User: The target is a DUF6953 family protein from Paenibacillus.

Target sequence: MNAKQVAMWLYNKVLDEEVVFQYHAVREIEEKFGEKFVYINKNGNKAINEKVTKAFREINVEGKVQWDALGYKWVLMLSDDEAEDLLKKL

Starting nanobody, numbered sequentially along the chain: EVQLVESGGGLVQPGGSLRLSCAASGFTSNIYNMAWFRQAPGKEREFVAESFNNGNKRYGASVVGRFTMSRDDSKNTVYLQMNSLRAEDTAVYYCAAAVRVEDDDYTNYWGQGTLVTVSS

Folding the sequences together gives this model.
Amino acid sequence: MNAKQVAMWLYNKVLDEEVVFQYHAVREIEEKFGEKFVYINKNGNKAINEKVTKAFREINVEGKVQWDALGYKWVLMLSDDEAEDLLKKL
Amino acid sequence: EVQLVESGGGLVQPGGSLRLSCAASGFTSNIYNMAWFRQAPGKEREFVAESFNNGNKRYGASVVGRFTMSRDDSKNTVYLQMNSLRAEDTAVYYCAAAVRVEDDDYTNYWGQGTLVTVSS
Repeated sequence: MNAKQVAMWLYNKVLDEEVVFQYHAVREIEEKFGEKFVYINKNGNKAINEKVTKAFREINVEGKVQWDALGYKWVLMLSDDEAEDLLKKL
Repeated sequence: EVQLVESGGGLVQPGGSLRLSCAASGFTSNIYNMAWFRQAPGKEREFVAESFNNGNKRYGASVVGRFTMSRDDSKNTVYLQMNSLRAEDTAVYYCAAAVRVEDDDYTNYWGQGTLVTVSS
């Protein structure tokens, strides 16, 4: 499992759940993929490894997933048409 | 450092409109997103609206369709147009900004708030 595979997992999680809080993502990544994909930041909190976040930005070229720095979460940014199409599949 | 100053609050009747302004000053070139929050007496702070530097916007469920956020980059100012106001919109409204320090590192700033009262 490499950083790009973990980033793709995170990207797909946001596509699926529409809102993913950072602390949930960090916990799941550590549990599913191991400690090397997380680190302890200067504030003493677990955070996603920078290799994973760099790979995530490269995957997210169309900007469908938006990082919300004030809310500490990723949110899915769909147009009205895309949201309507998604609801029809459900 | 970034300073945020809200203005435009006041007393308005139900069904009325107000426009709030949040002027940003200081090192504003690194602002990643700006947002409006509100807090009614005795309640927790509630998300109202946000605008990202790429143009993306989000609104809280209680205000979608009634409130519109916009920005004037030449003045480093964001606006909150509040229409069809209701008594439950009464609150102190706060402007907030996330300023990027590095790729994944942000510092958050808050204004002191502006009071909106919706009353008959």

Advisor: All structures and binding effects here come from computation, not measurement.

User: Are the binder replacements F to L at position 52 and D to R at position 104 predicted to weaken binding?

Advisor: Yes, predicted binding is far weaker, with no reliable pose. In CDR2, F52 rests on the target's Q66 and D68. In CDR3, D104 hydrogen-bonds to target T53 and forms a salt bridge with R57. Arginine might repel R57, but either replacement could be responsible. The parent sequence stands.

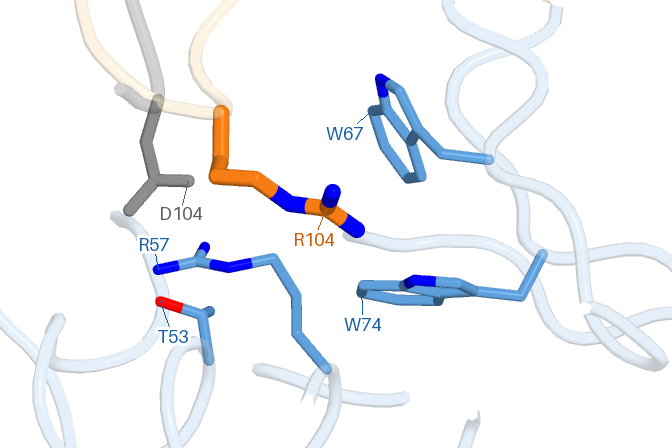
D to R at position 104 near target T53 and R57, with the old side chain gray, the new orange and the target blue. In every panel, a dashed line is a polar contact in that particular model; the text follows the consensus of the predictions, so the two can differ.

User: Estimate the effect of E to R at position 50 with N to V at position 56.

Advisor: They are predicted to impair binding severely, and no dependable pose emerges. Arginine could in principle relieve E50's repulsion with target D68, but valine cannot keep N56's hydrogen bond to target Q66. Their effects can't be separated, and neither is kept.

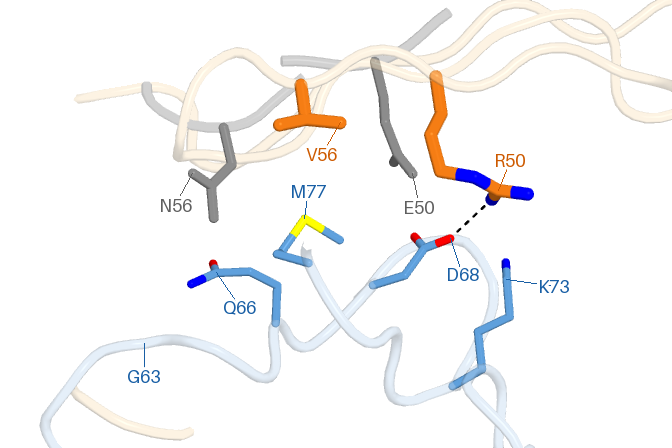
E to R at position 50 and N to V at position 56, near target Q66, D68 and M77.

User: Does R to S at position 58 loosen the hold?

Advisor: No, the predicted hold is about the same. Serine gives up a salt bridge with target D68 and packing on V75 and M77, but escapes the like-charged K73. The binder's E50 now pairs with K73, which may compensate. The parent sequence stays.

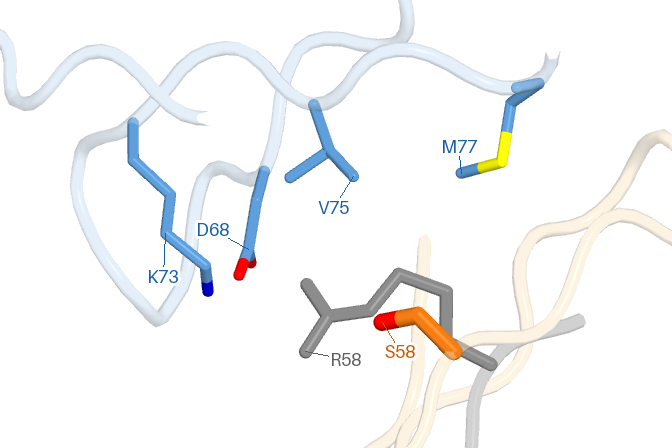
R to S at position 58, near target D68, K73, V75 and M77.

User: How do D to Y at position 104 and N to H at position 108 affect the bound state?

Advisor: It is predicted to be stabilised. Y104 trades aspartate's polar contacts for packing on target T53, W67 and W74, a patch that plausibly suits an aromatic ring. H108 keeps asparagine's contact with target L70, adds Y72 and hydrogen-bonds to the A69 backbone. Either could drive the gain, and both enter the parent sequence.

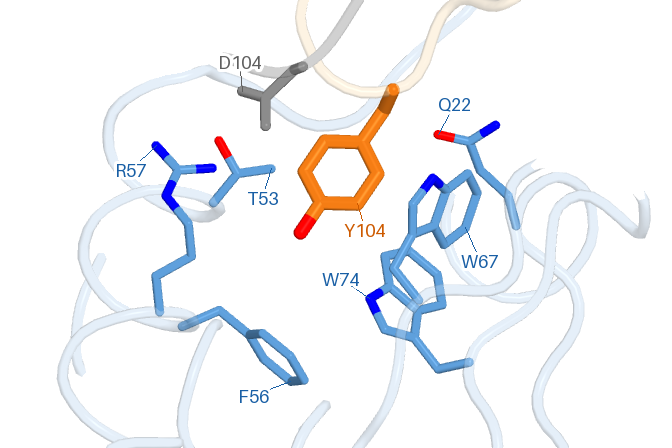
D to Y at position 104, near target T53, W67 and W74.

User: With N to Q at position 33, is the variant expected to bind more tightly than the parent sequence?

Advisor: Yes, it is predicted to. In CDR1, N33 already hydrogen-bonds to target D68 and touches L70. Glutamine keeps both contacts and adds hydrogen bonds to the backbone of A69 and L70, probably because the extra carbon extends its amide's reach. Q33 is carried forward.

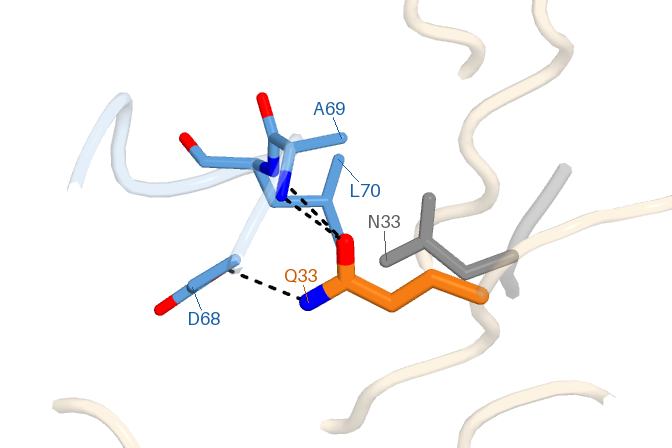
N to Q at position 33, beside target D68, A69 and L70.

User: Would one predict weaker binding from A to F at position 96 with E to M at position 102?

Advisor: Yes, predicted binding is weaker. M102 touches target K42, where glutamate has no lasting contact. F96 meets target L70 as alanine does, but the binder's Q33 and A98 stop packing there, and R58 loses its salt bridge. The ring may crowd its neighbours. Both are dropped.

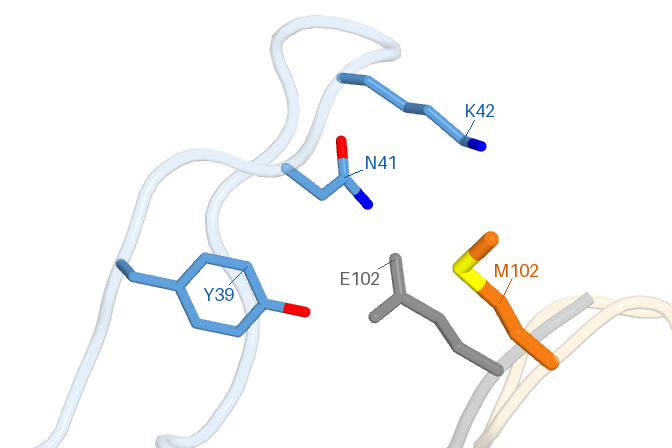
E to M at position 102, near target Y39, N41 and K42.

User: Are Y to P at position 104 and D to N at position 105 expected to make a weaker binder?

Advisor: Yes, far weaker in the prediction, and the pose moves. Position 104 leaves target T53, W67 and W74 for Q22 and Y72, and the binder's D103 loses a salt bridge with R57. N105 gains contacts with target N43 and N45, but these seemingly cannot offset the missing ring or proline's backbone constraint. Neither is kept.

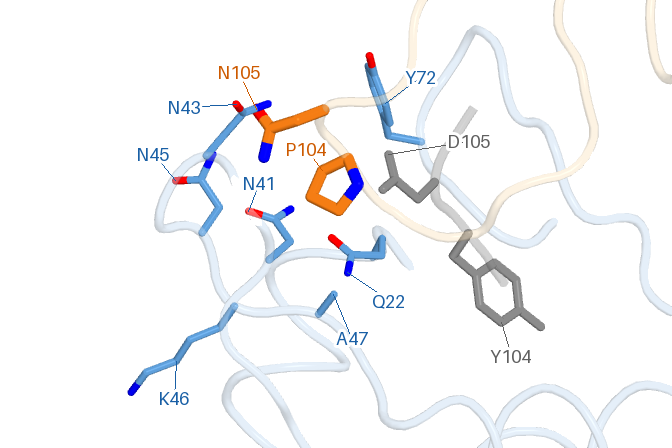
Y to P at position 104 and D to N at position 105 near target Q22, N43, N45 and Y72, with the old binder overlaid on the new pose.

User: What is your estimate for R to Q at position 58 with Y to F at position 104?

Advisor: They are expected to impair binding. Q58 still touches target M77 but loses the D68 salt bridge. F104 keeps tyrosine's packing and adds target F56, while the binder's R100 and E102 approach like charges on the target. These contacts don't identify a cause. The parent sequence stays.

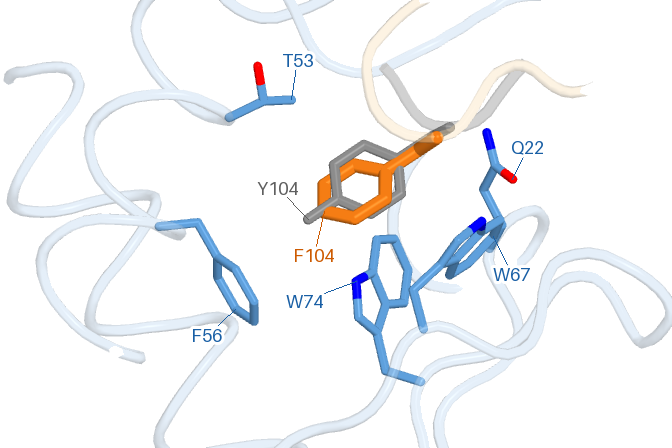
Y to F at position 104, near target T53, F56, W67 and W74.

User: Is the hold reduced by E to L at position 102 and Y to L at position 106?

Advisor: Yes, the predicted hold is greatly reduced. Neither residue at 102 has a stable target contact. Y106 lies against target W67 and A69, whereas leucine reaches only A69, and D103's salt bridge also disappears. The lost ring is a plausible contributor. Both are discarded.

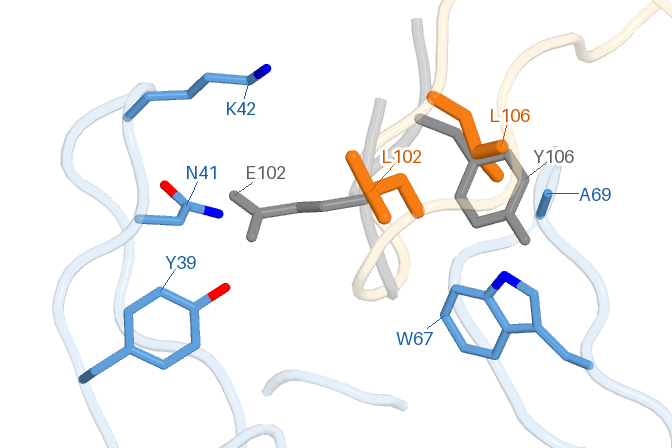
E to L at position 102 and Y to L at position 106, near target K42, W67 and A69.

User: What does Y to M at position 106 alone do to the bound state?

Advisor: The modelled bound state is destabilised. Methionine also keeps target A69 and loses W67. As the only replacement, it suggests that greasiness is not enough here and that tyrosine's broad ring matters. Y106 stays.

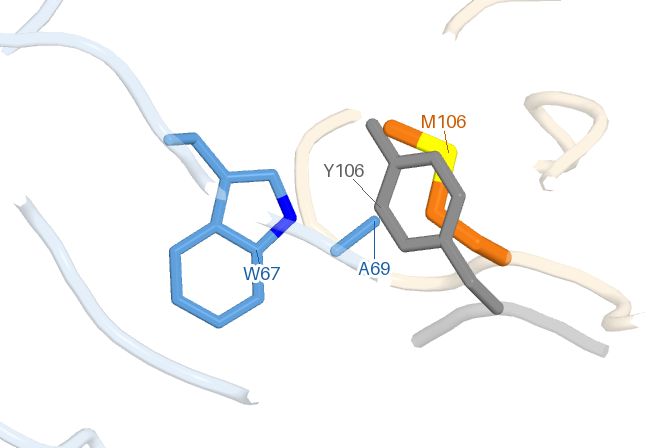
Y to M at position 106, beside target W67 and A69.

User: Do N to K at position 56 and D to P at position 103 tighten the modelled binding?

Advisor: No, predicted binding is weaker. K56 exchanges the hydrogen bond to target Q66 for one to the G63 backbone. P103 forfeits aspartate's bonds to target T53 and R57, and neighbouring Y104 leaves W67 and W74, perhaps because proline reshapes the loop. Neither is kept.

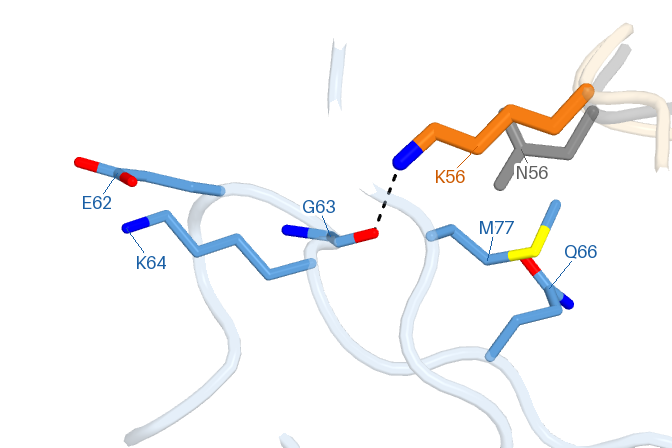
N to K at position 56, near target G63, Q66 and M77.

User: Would one expect the variant with D to S at position 105 to bind less well?

Advisor: No, comparable binding is expected. D105 has no persistent target contact and serine only grazes target N43, so little seems lost or gained. The parent sequence stands.

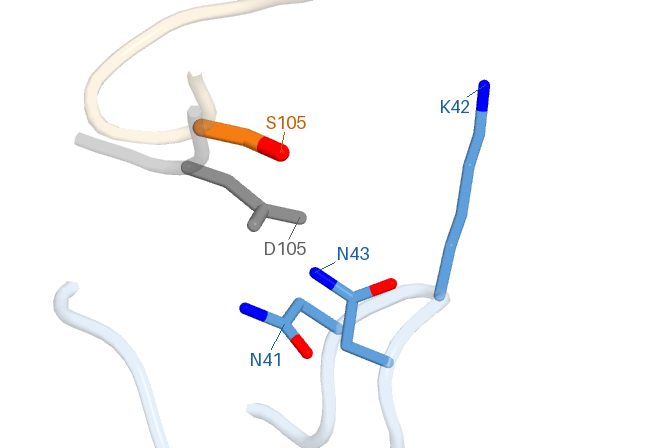
D to S at position 105, near target N41, K42 and N43.

User: Do F to L at position 52 and E to L at position 102 weaken the computed binding?

Advisor: Yes, predicted binding is much weaker. L102 merely brushes target Y39. L52 keeps target Q66 but loses D68, and the binder's Y32 and N54 lose their hydrogen bonds to Q66. Both replacements appear in earlier poor pairs, so neither can be singled out. Both are dropped.

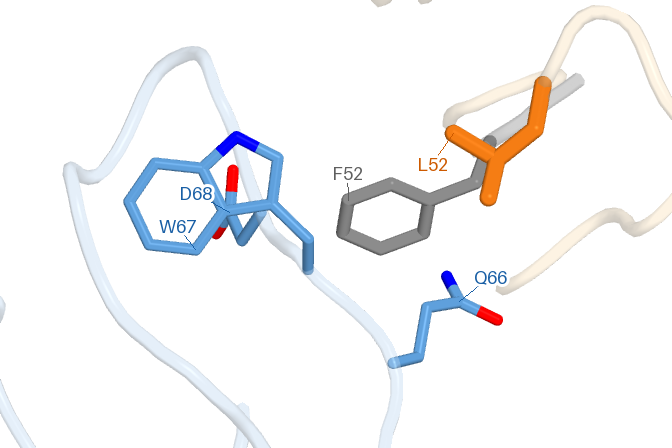
F to L at position 52, beside target Q66, W67 and D68.

User: Estimate whether R to G at position 58 improves, impairs or maintains binding.

Advisor: It is predicted to maintain binding. Glycine gives up all of arginine's contacts, so, as with serine, attraction to target D68 and repulsion from K73 may roughly cancel. The parent sequence retains R58.

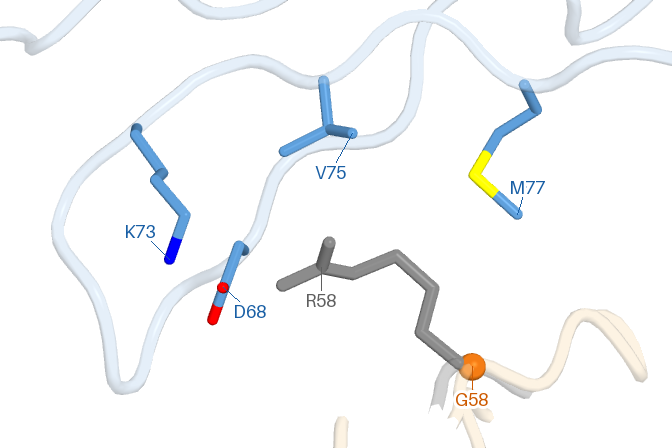
R to G at position 58, near target D68, K73, V75 and M77.

User: Do Q to M at position 33 and A to W at position 35 loosen the hold?

Advisor: Yes, the predicted hold is far looser and the binder shifts. Methionine cannot reproduce Q33's hydrogen bonds to target D68, A69 and L70. W35 presses on A69 and L70, where alanine only skims L70, and Y32 loses its hydrogen bonds. Lost polarity and added bulk may both contribute. Neither is kept.

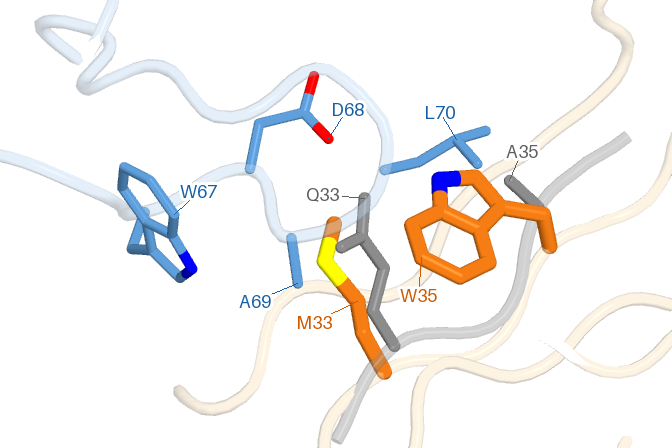
Q to M at position 33 and A to W at position 35, near target W67, D68, A69 and L70.

User: How is the bound state affected by R to S at position 58 with Y to R at position 106?

Advisor: It is strongly destabilised in the prediction, with an altered pose. S58 only grazes target M77. R106 abandons target W67 and A69 and lies near the like-charged K42. Since serine at 58 is neutral alone in an earlier parent sequence, R106 is the likelier cause. Both are discarded.

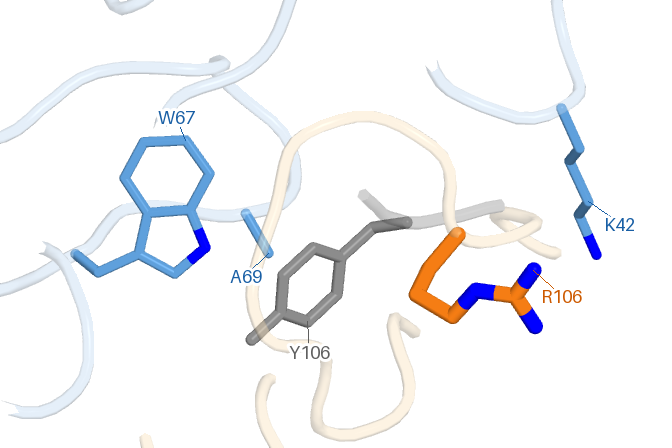
Y to R at position 106, near target K42, W67 and A69.

User: Are F to I at position 52 and D to E at position 105 predicted to give tighter binding?

Advisor: Yes, predicted binding is tighter. Glutamate, one carbon longer than aspartate, hydrogen-bonds to target N41, N43 and N45. I52 touches Q66 but not D68, and the binder's Y32 and N54 lose hydrogen bonds to Q66 while E50 gains one. E105's new bonds may outweigh the losses, though neither replacement is tested alone. Both join the parent sequence.

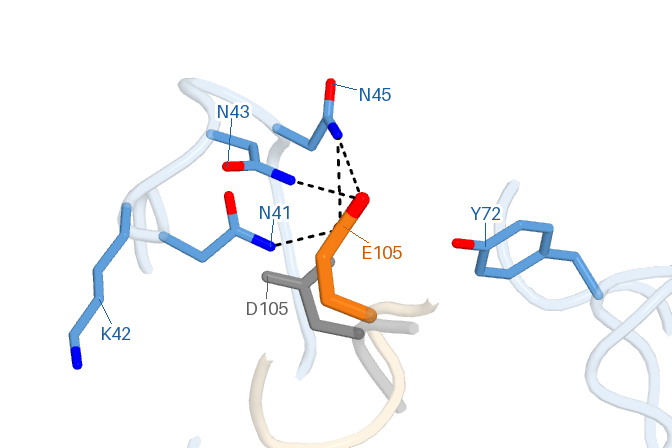
D to E at position 105, near target N41, N43 and N45.

User: Would one predict weaker binding from Q to A at position 33 with A to W at position 96?

Advisor: Yes, far weaker binding is predicted, without a trustworthy pose. Alanine cannot form Q33's hydrogen bonds to target D68, A69 and L70, and tryptophan may be too large for A96's place against L70. Neither is kept.

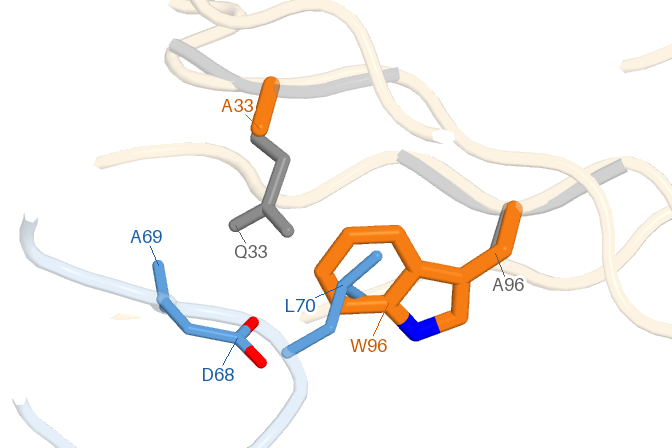
Q to A at position 33 and A to W at position 96 near target D68, A69 and L70, overlaid on the parent sequence's pose.

User: Which design is best overall, and what does this target want?

Advisor: The best carries Q33, I52, Y104, E105 and H108. It is predicted to bind far better than the start, with a confidently modelled interface.

Final sequence: EVQLVESGGGLVQPGGSLRLSCAASGFTSNIYQMAWFRQAPGKEREFVAESINNGNKRYGASVVGRFTMSRDDSKNTVYLQMNSLRAEDTAVYYCAAAVRVEDYEYTHYWGQGTLVTVSS

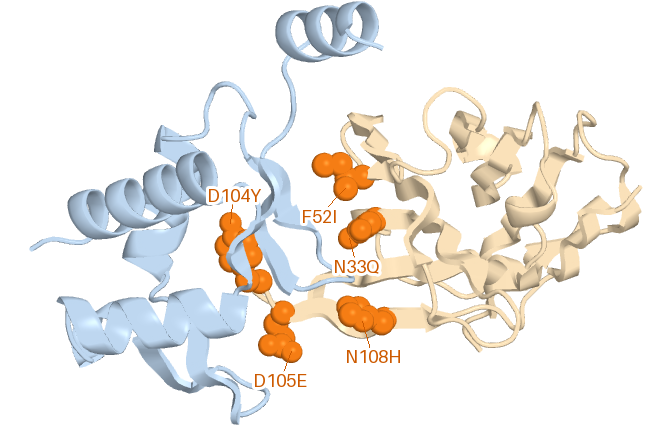
The final complex, with the target pale blue, the binder pale orange and side chains that differ from the start as orange spheres.

The predictions favor a binder that grips the target's Q66 to L70 stretch, with Q33 and H108 bonding to its backbone and Y32 and Y106 covering W67 and A69. They also favor tyrosine at 104 against target T53, W67 and W74, an acid at 103 facing R57, and glutamate at 105 reaching the asparagine cluster. Position 58 tolerates small residues despite its salt bridge.

They disfavor losing the ring at 106. Judging only from paired replacements, it also seems best to avoid bulk at 35 or 96 beside target L70, nonpolar residues at 33 or 102, leucine at 52, and proline at 103 or 104.